# Nanobody variants against the RQC P-site tRNA stabilizing factor

Target, the bacterial RQC P-site tRNA stabilizing factor: MRLDLFLKISRLIKRRTLAKEYCEKGLVKVNGEVGKPGKKVREGDIIELETPEGYRKVEILKIPSGNVSKKEASSLYRILEERRWLE

Starting nanobody (VHH): QVQLQESGGGLVQPGGSLRLSCAASGFTSSRYYDSWVRQAPGEGREWVSSILSNSDFAYYADSVKGRFTIARDNVKNTLYLLMDSLKSDDTAVYYCARIIGRVGRGSWGQGTQVTVSS

Here is the predicted structure of the unmutated complex.
């Protein structure tokens, strides 16, 4: 699955166009390296995400076959590290 | 260390416009976000907008998208928020913040009051 699509489906990023911009700006890493929007991700990959709201490091647990419910989206990954700047 | 000072707040009628300014003193060598955050009376802080250092890459909360514009003048080291089509729900103290990415360290201004009232 494309990195930008996974970020959107997992709701780590609200919109796919925004996910693509984050990747293009070097704000997303996959396994320690900057991830392009079209990079294919798989179960066990480590994603680091730097946003205006904070930093998250997650492990992909499941690659869905398509869109998932809002409740199911958080089950696609586990949080390894999280920091929020606004608090 | 960076110091931040907001200005440009005031009283405005619904549908009006304001431009907020945030003067920064000092330099930051790391990648950072310059942000606007607001707090209405009795509410928690609400993120409004951010812009990435050395970039035109700007982000907006859904509640302000299409009405607010964030901009930065790197020569003057000043952050702006142009607010158009103001609504009563935009009434809040507006803070600017500079947040250094991975480390999560930030500097905050003192805030400027924006009141939208008929």
């Amino acid at each position: 699955m494309r990195l930008d699509l996974f970020l959107k489906i997992s709701r780590l990023i609200k919109r796919r166009t925004l996910a693509k911009e984050y990747c293009e700006k070097g704000l997303v890493k996959v396994n320690g390296e900057v991830g392009k929007p079209g990079k294919k991700v798989r179960e066990g990959d480590i994603i680091e995400l730097e946003t205006p709201e904070g930093y998250r490091k997650v492990e992909i647990l499941k690659i869905p076959s398509g869109n998932v419910s809002k409740k199911e989206a958080s089950s696609l990954y586990r949080i390894l590290e999280e920091r929020r700047w606004l608090e | 260390q960076v110091q931040l000072q907001e200005s440009g707040g005031g009283l405005v009628q619904p549908g009006g416009s304001l431009r907020l300014s945030c003067a920064a003193s000092g330099f930051t060598s790391s990648r950072y976000y310059d942000s606007w955050v607001r707090q209405a009376p009795g509410e928690g802080r609400e993120w409004v907008s951010s812009i990435l250092s050395n970039s035109d890459f700007a982000y907006y909360a859904d509640s302000v998208k299409g009405r607010f514009t964030i901009a930065r003048d790197n020569v003057k080291n000043t952050l702006y928020l142009l607010m158009d089509s103001l609504k009563s729900d935009d009434t809040a103290v507006y803070y600017c913040a500079r947040i250094i990415g991975r480390v999560g360290r930030g500097s905050w201004g003192q805030g400027t009051q924006v009141t939208v009232s008929s």

The site includes a helical face of the target (Leu18, Glu21, Tyr22, Lys25), nearby Leu27, the stretch from Glu50 to Pro52, and the hydrophobic pair Trp85 and Leu86. The binder's CDR2 lies against the helix, CDR1 meets Leu27 and the Glu50 stretch, and CDR3 and framework residues reach the hydrophobic pair.

All structures and binding effects described here are computed predictions, not measurements. Each trial is compared with the parent, the best design up to that point.

## Trial 1: Arg31→Tyr

With Arg31→Tyr in CDR1, the modelled interface deteriorates. The parent's arginine rests against target Leu27 and forms a salt bridge with target Glu50. Tyrosine cannot supply that charge, which may explain the loss, but the variant cannot be placed reliably.

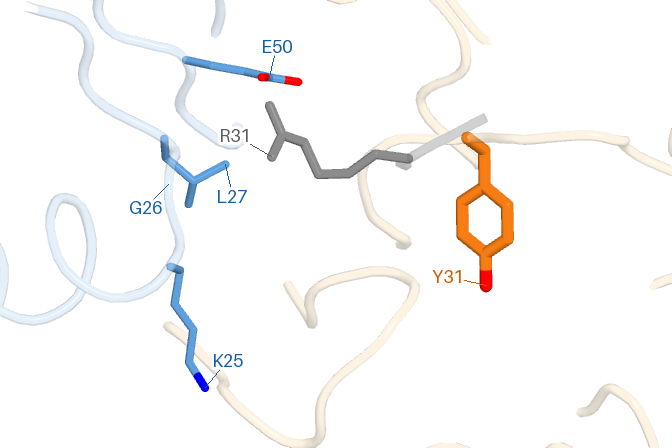
Arg31→Tyr overlaid on the parent's pose, with the old side chain gray, the new one orange, and target Lys25, Gly26, Leu27 and Glu50 blue. Throughout, dashed lines are the polar contacts of just the one model drawn; the text goes by what most predictions agree on, which may be fewer bonds.

## Trial 2: Tyr33→Leu

The modelled interface deteriorates with Tyr33→Leu, also in CDR1. The tyrosine lies against target Leu27, Thr51 and Pro52 and hydrogen-bonds to the backbone of Glu50. Leucine is hydrophobic but probably cannot cover this surface as a flat ring does; its own contacts are uncertain.

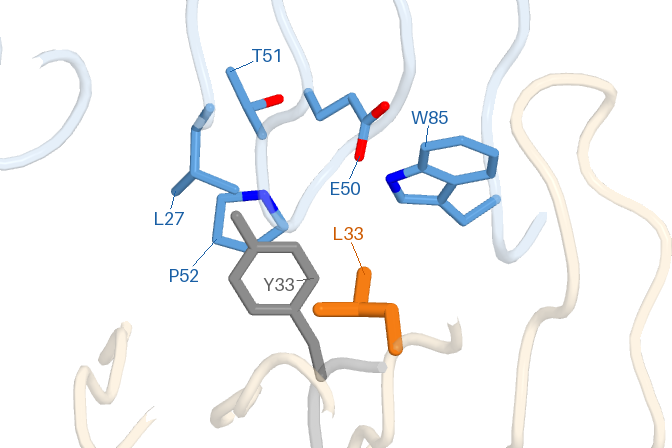
Tyr33→Leu beside target Leu27, Glu50, Thr51, Pro52 and Trp85.

## Trial 3: Tyr33→Met/Tyr59→Asp

Tyr33→Met/Tyr59→Asp makes the modelled interface deteriorate. The pair removes both the CDR1 ring and a CDR2 ring that touches target Leu18, Tyr22 and Pro52. No dependable pose emerges, and the cost cannot be divided between the flexible methionine and the charged aspartate.

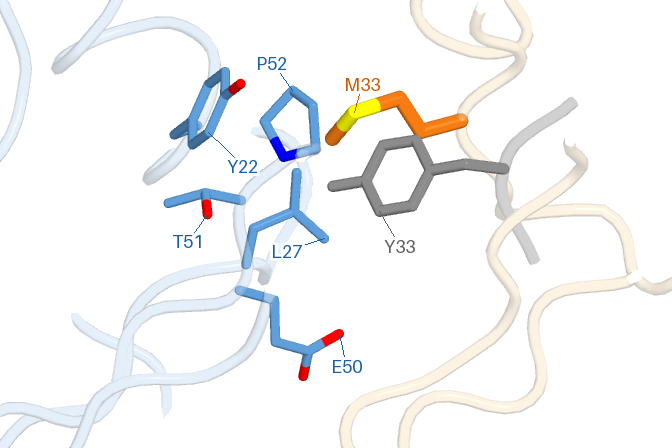
Tyr33→Met with target Tyr22, Leu27, Glu50, Thr51 and Pro52.

## Trial 4: Arg105→Tyr

Arg105→Tyr in CDR3 improves the modelled interface. The arginine has no lasting contact with the target, whereas tyrosine settles against target Trp85 and Leu86, a nonpolar patch that plausibly suits a ring better than a charge. Binder Val37 also gains contact with target Leu86, and binder Ile99 with target Pro52, while binder Arg102 no longer sits near the like charge of target Lys29. This variant becomes the parent.

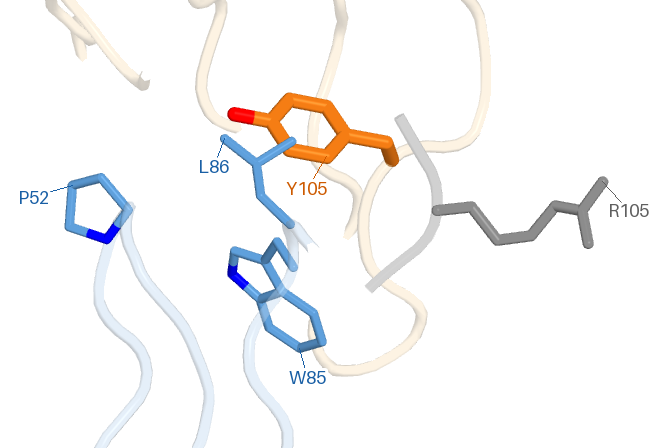
Arg105→Tyr with target Pro52, Trp85 and Leu86.

## Trial 5: Ile99→Val

Ile99→Val in CDR3 leaves the modelled interface about the same. One carbon shorter, valine keeps isoleucine's contact with target Trp85 but loses the one with Pro52, which therefore seems to contribute little. The parent keeps Ile99.

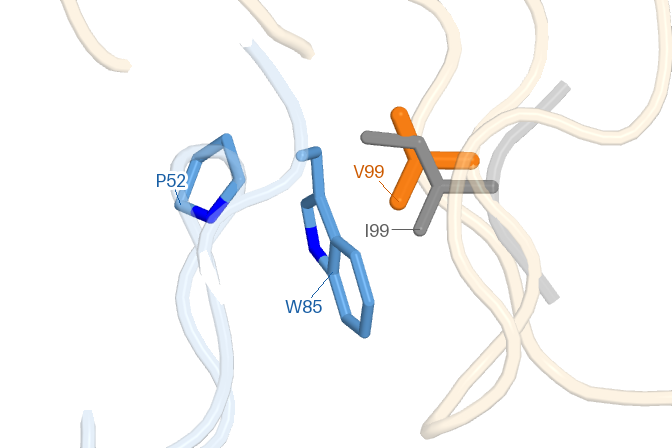
Ile99→Val beside target Pro52 and Trp85.

## Trial 6: Tyr33→Glu

After Tyr33→Glu, the modelled interface deteriorates sharply. The ring that covers target Leu27, Thr51 and Pro52 is gone, and the binder's position becomes uncertain. A carboxylate is probably costly here because it would shed water against a largely nonpolar surface, near the negative charge of target Glu50.

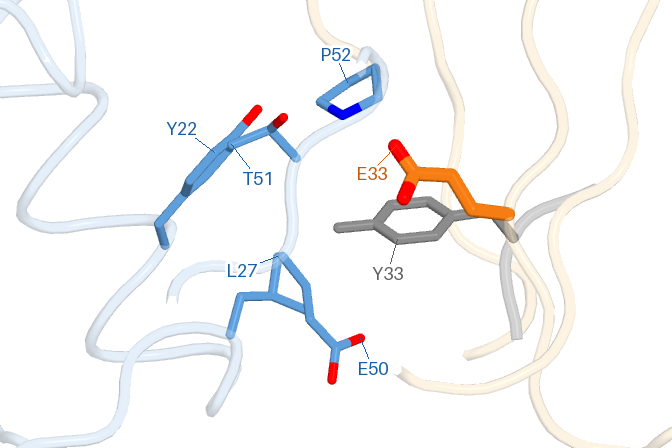
Tyr33→Glu with target Tyr22, Leu27, Glu50, Thr51 and Pro52.

## Trial 7: Leu52→Asp/Tyr59→Ser

The modelled interface deteriorates under the CDR2 pair Leu52→Asp/Tyr59→Ser. Binder Leu52 rests on target Lys25 and Leu27, while aspartate finds no stable partner. Serine at 59 touches target Glu53 in place of Tyr22 and Pro52.

CDR1 contacts shift too. Binder Tyr33 leaves target Leu27 and trades its bond to the Glu50 backbone for other contacts with that residue, and binder Arg31 loses a hydrogen bond to the backbone of target Gly26. Binder Asp56 gains contact with target Lys25. Reduced nonpolar contact is a likely cause, though neither mutation is isolated.

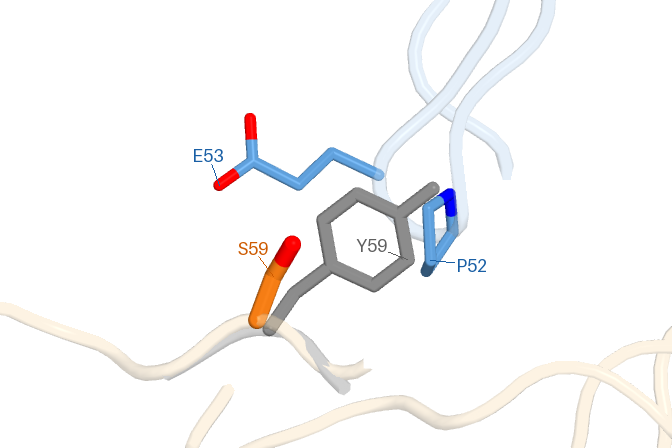
Tyr59→Ser near target Pro52 and Glu53, with the parent overlaid on the variant's pose.

## Trial 8: Gly101→Leu

With Gly101→Leu in CDR3, the modelled interface improves. Glycine only grazes target Glu50 and Trp85; leucine lies against Glu50, and binder Arg102 gains a backbone hydrogen bond and a salt bridge to the same glutamate. The larger, less flexible residue may fill a gap and steady the loop. That appears to outweigh losses in CDR1, where Arg31 and Tyr33 leave target Leu27 and Arg31 gives up its bond to target Gly26. Leu101 is carried forward.

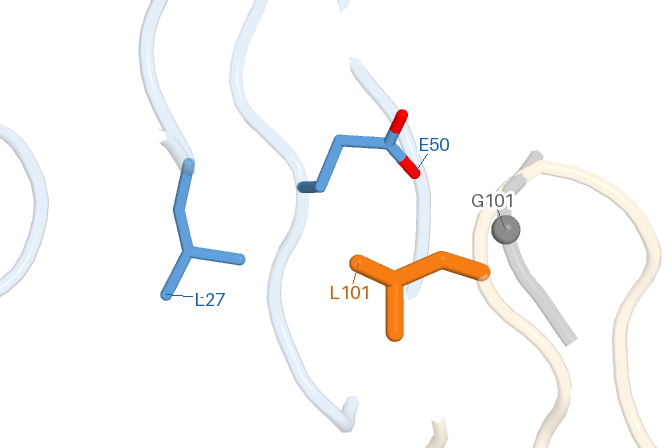
Gly101→Leu beside target Leu27 and Glu50.

## Trial 9: Tyr59→Val/Tyr105→Met

Together, Tyr59→Val/Tyr105→Met improve the modelled interface. Valine keeps contact with target Pro52 but loses Leu18, and methionine keeps target Trp85 but loses Leu86. Binder Arg45 also parts from target Leu86, and binder Ile99 from target Pro52. These losses do not explain the gain, and neither mutation can be credited alone. Both enter the parent.

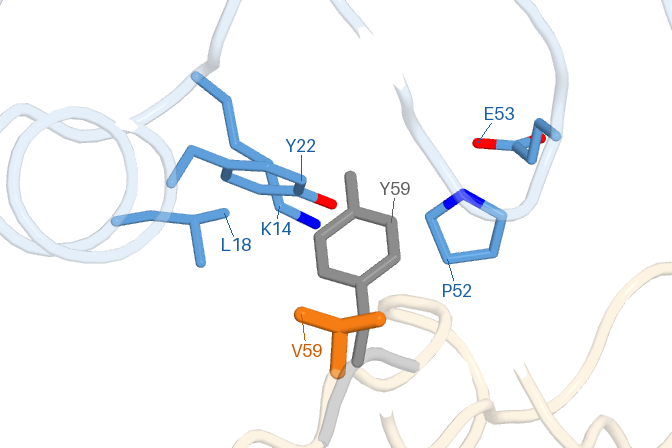
Tyr59→Val with target Lys14, Leu18, Tyr22, Pro52 and Glu53.

## Trial 10: Tyr33→Val/Val103→Leu

Tyr33→Val/Val103→Leu brings a large deterioration of the modelled interface. In this parent, Tyr33 touches target Leu27, Thr51 and Pro52 and bonds to the Glu50 backbone, while Val103 in CDR3 merely brushes target Trp85. Losing the ring is the likelier cause, given the other mutations at 33, but the variant has no trustworthy pose and Leu103 may contribute.

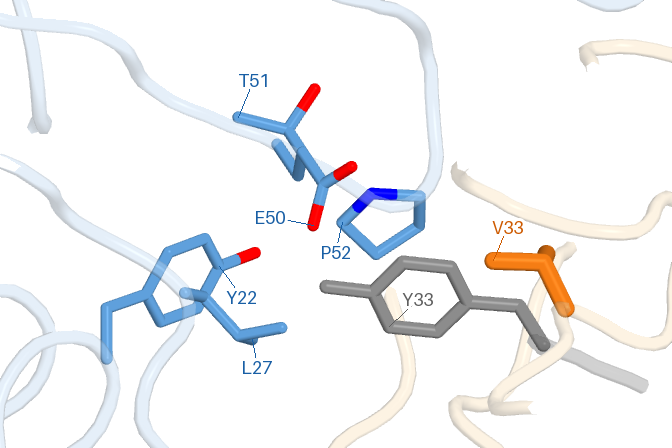
Tyr33→Val with target Tyr22, Leu27, Glu50, Thr51 and Pro52.

## Trial 11: Val59→Arg

The modelled interface is essentially unchanged by Val59→Arg. Arginine keeps valine's contact with target Pro52 and reaches Leu18, but brings its positive charge near target Lys14. Added contact and repulsion may cancel. Val59 stays.

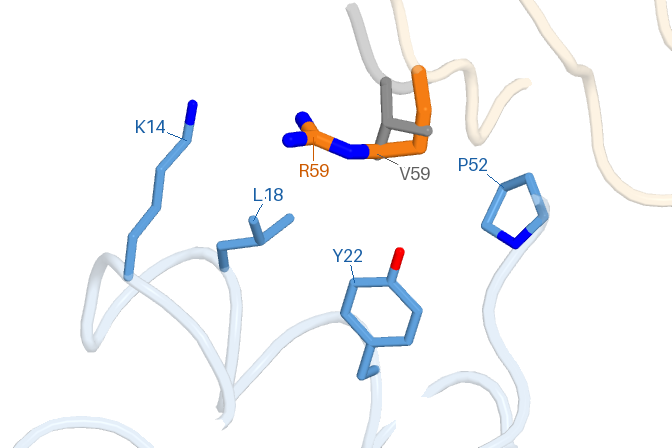
Val59→Arg among target Lys14, Leu18, Tyr22 and Pro52.

## Trial 12: Tyr33→Trp

With Tyr33→Trp, the modelled interface holds roughly steady. Tryptophan still covers target Leu27, Thr51 and Pro52 and adds Tyr22, though the hydrogen bond to the Glu50 backbone disappears and binder Met105 loses target Trp85. A larger ring seems an adequate substitute, but the parent retains tyrosine.

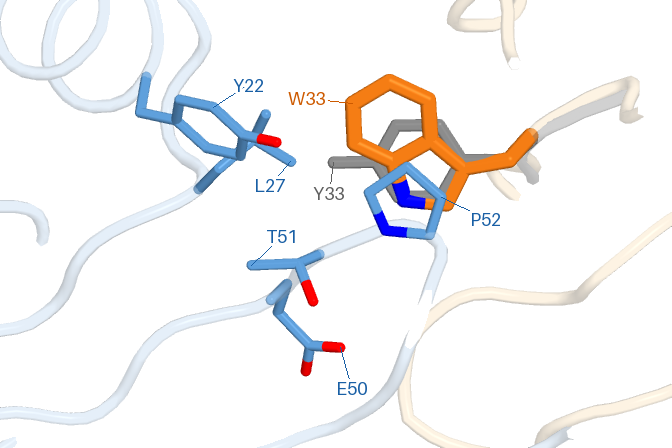
Tyr33→Trp with target Tyr22, Leu27, Glu50, Thr51 and Pro52.

## Trial 13: Tyr33→Phe

Tyr33→Phe makes little difference to the modelled interface. Phenylalanine remains on target Thr51 and Pro52 without the Leu27 contact or the bond to the Glu50 backbone. This suggests that the ring matters more than the hydroxyl. The parent is unchanged.

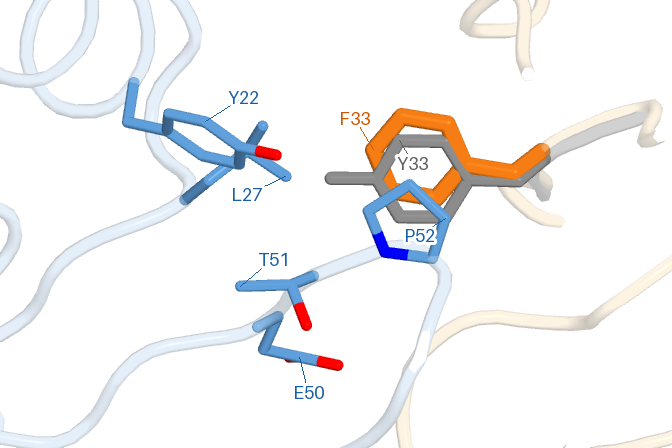
Tyr33→Phe with target Tyr22, Leu27, Glu50, Thr51 and Pro52.

## Trial 14: Ser50→Asp

The modelled interface deteriorates severely with Ser50→Asp in CDR2. Both side chains touch target Pro52, but binder Trp47 now loses target Pro52 and Glu53, and binder Val37 loses target Leu86. New contacts from binder Ala97 and Ile99 to target Leu86, and from Ile99 to target Pro52, do not compensate. A charge buried against the proline probably disrupts the surrounding fit.

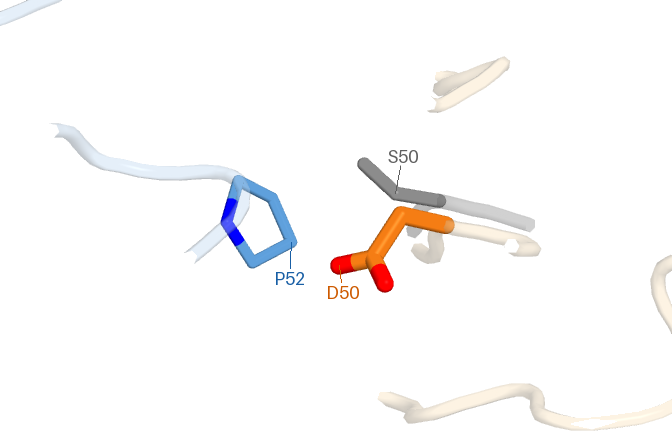
Ser50→Asp beside target Pro52.

## Trial 15: Ser55→Arg/Leu101→Val

Under Ser55→Arg/Leu101→Val, the modelled interface deteriorates. Ser55 in CDR2 skims target Lys25, whereas arginine makes no consistent contact; valine at 101 still meets target Glu50. Binder Asp56 gains a salt bridge with target Lys25, but binder Leu52 loses target Leu27. Either a positive charge near the lysine or the shorter CDR3 side chain could be responsible, and neither is kept.

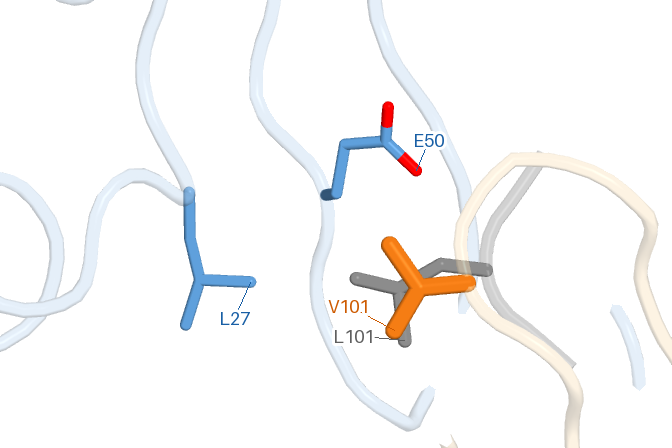
Leu101→Val beside target Leu27 and Glu50.

## Trial 16: Ser50→Ile

Ser50→Ile causes the modelled interface to deteriorate greatly. Isoleucine touches target Pro52 as serine does, and binder Trp47 gains a hydrogen bond to target Glu53, but binder Tyr33 loses target Thr51 and Pro52. Since both a charged and a hydrophobic replacement fare badly, limited room is a plausible shared cause.

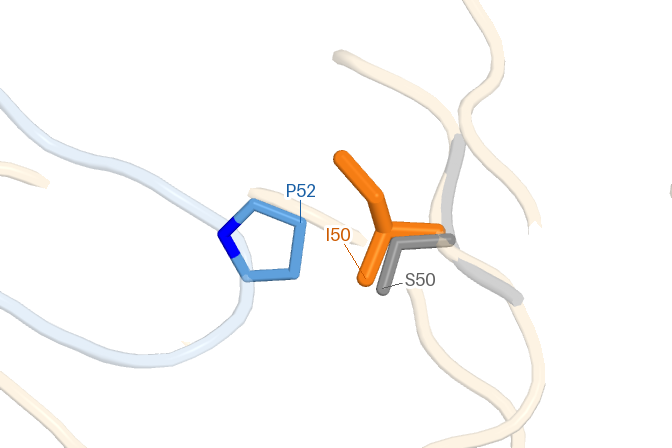
Ser50→Ile beside target Pro52.

## The best design

The variant from trial 9 ranks highest, differing from the start by Tyr59→Val/Gly101→Leu/Arg105→Met. Its modelled interface is greatly improved over the start and is predicted with confidence.

Final sequence: QVQLQESGGGLVQPGGSLRLSCAASGFTSSRYYDSWVRQAPGEGREWVSSILSNSDFAVYADSVKGRFTIARDNVKNTLYLLMDSLKSDDTAVYYCARIILRVGMGSWGQGTQVTVSS

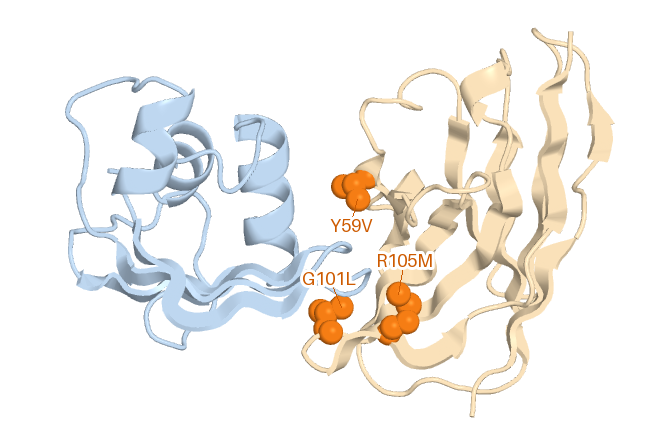
The whole final complex, with the target pale blue, the binder pale orange, and the side chains that differ from the start as orange spheres.

## What this target wants from a binder

Around target Pro52, the predictions favor an aromatic ring at binder position 33 and a small residue at 50. Tyrosine, phenylalanine and tryptophan perform similarly at 33, and serine is the best tried at 50. Position 59 is more tolerant, accepting valine or arginine.

In CDR3, they favor leucine at 101 against target Glu50 and an uncharged, largely hydrophobic side chain at 105 against target Trp85: tyrosine, or methionine alongside Val59. Isoleucine or valine serves at 99. The best model also keeps binder Arg31 bonded to the backbone of target Lys25, and binder Leu52 on target Lys25 and Leu27. Binder Phe57 covers the helix, and framework Val37, Trp47 and Trp108 meet target Leu86, although no trial varies these four.

The predictions disfavor aliphatic or acidic residues at binder position 33, aspartate or isoleucine at 50, tyrosine at 31, and small polar replacements at 52 and 59 together.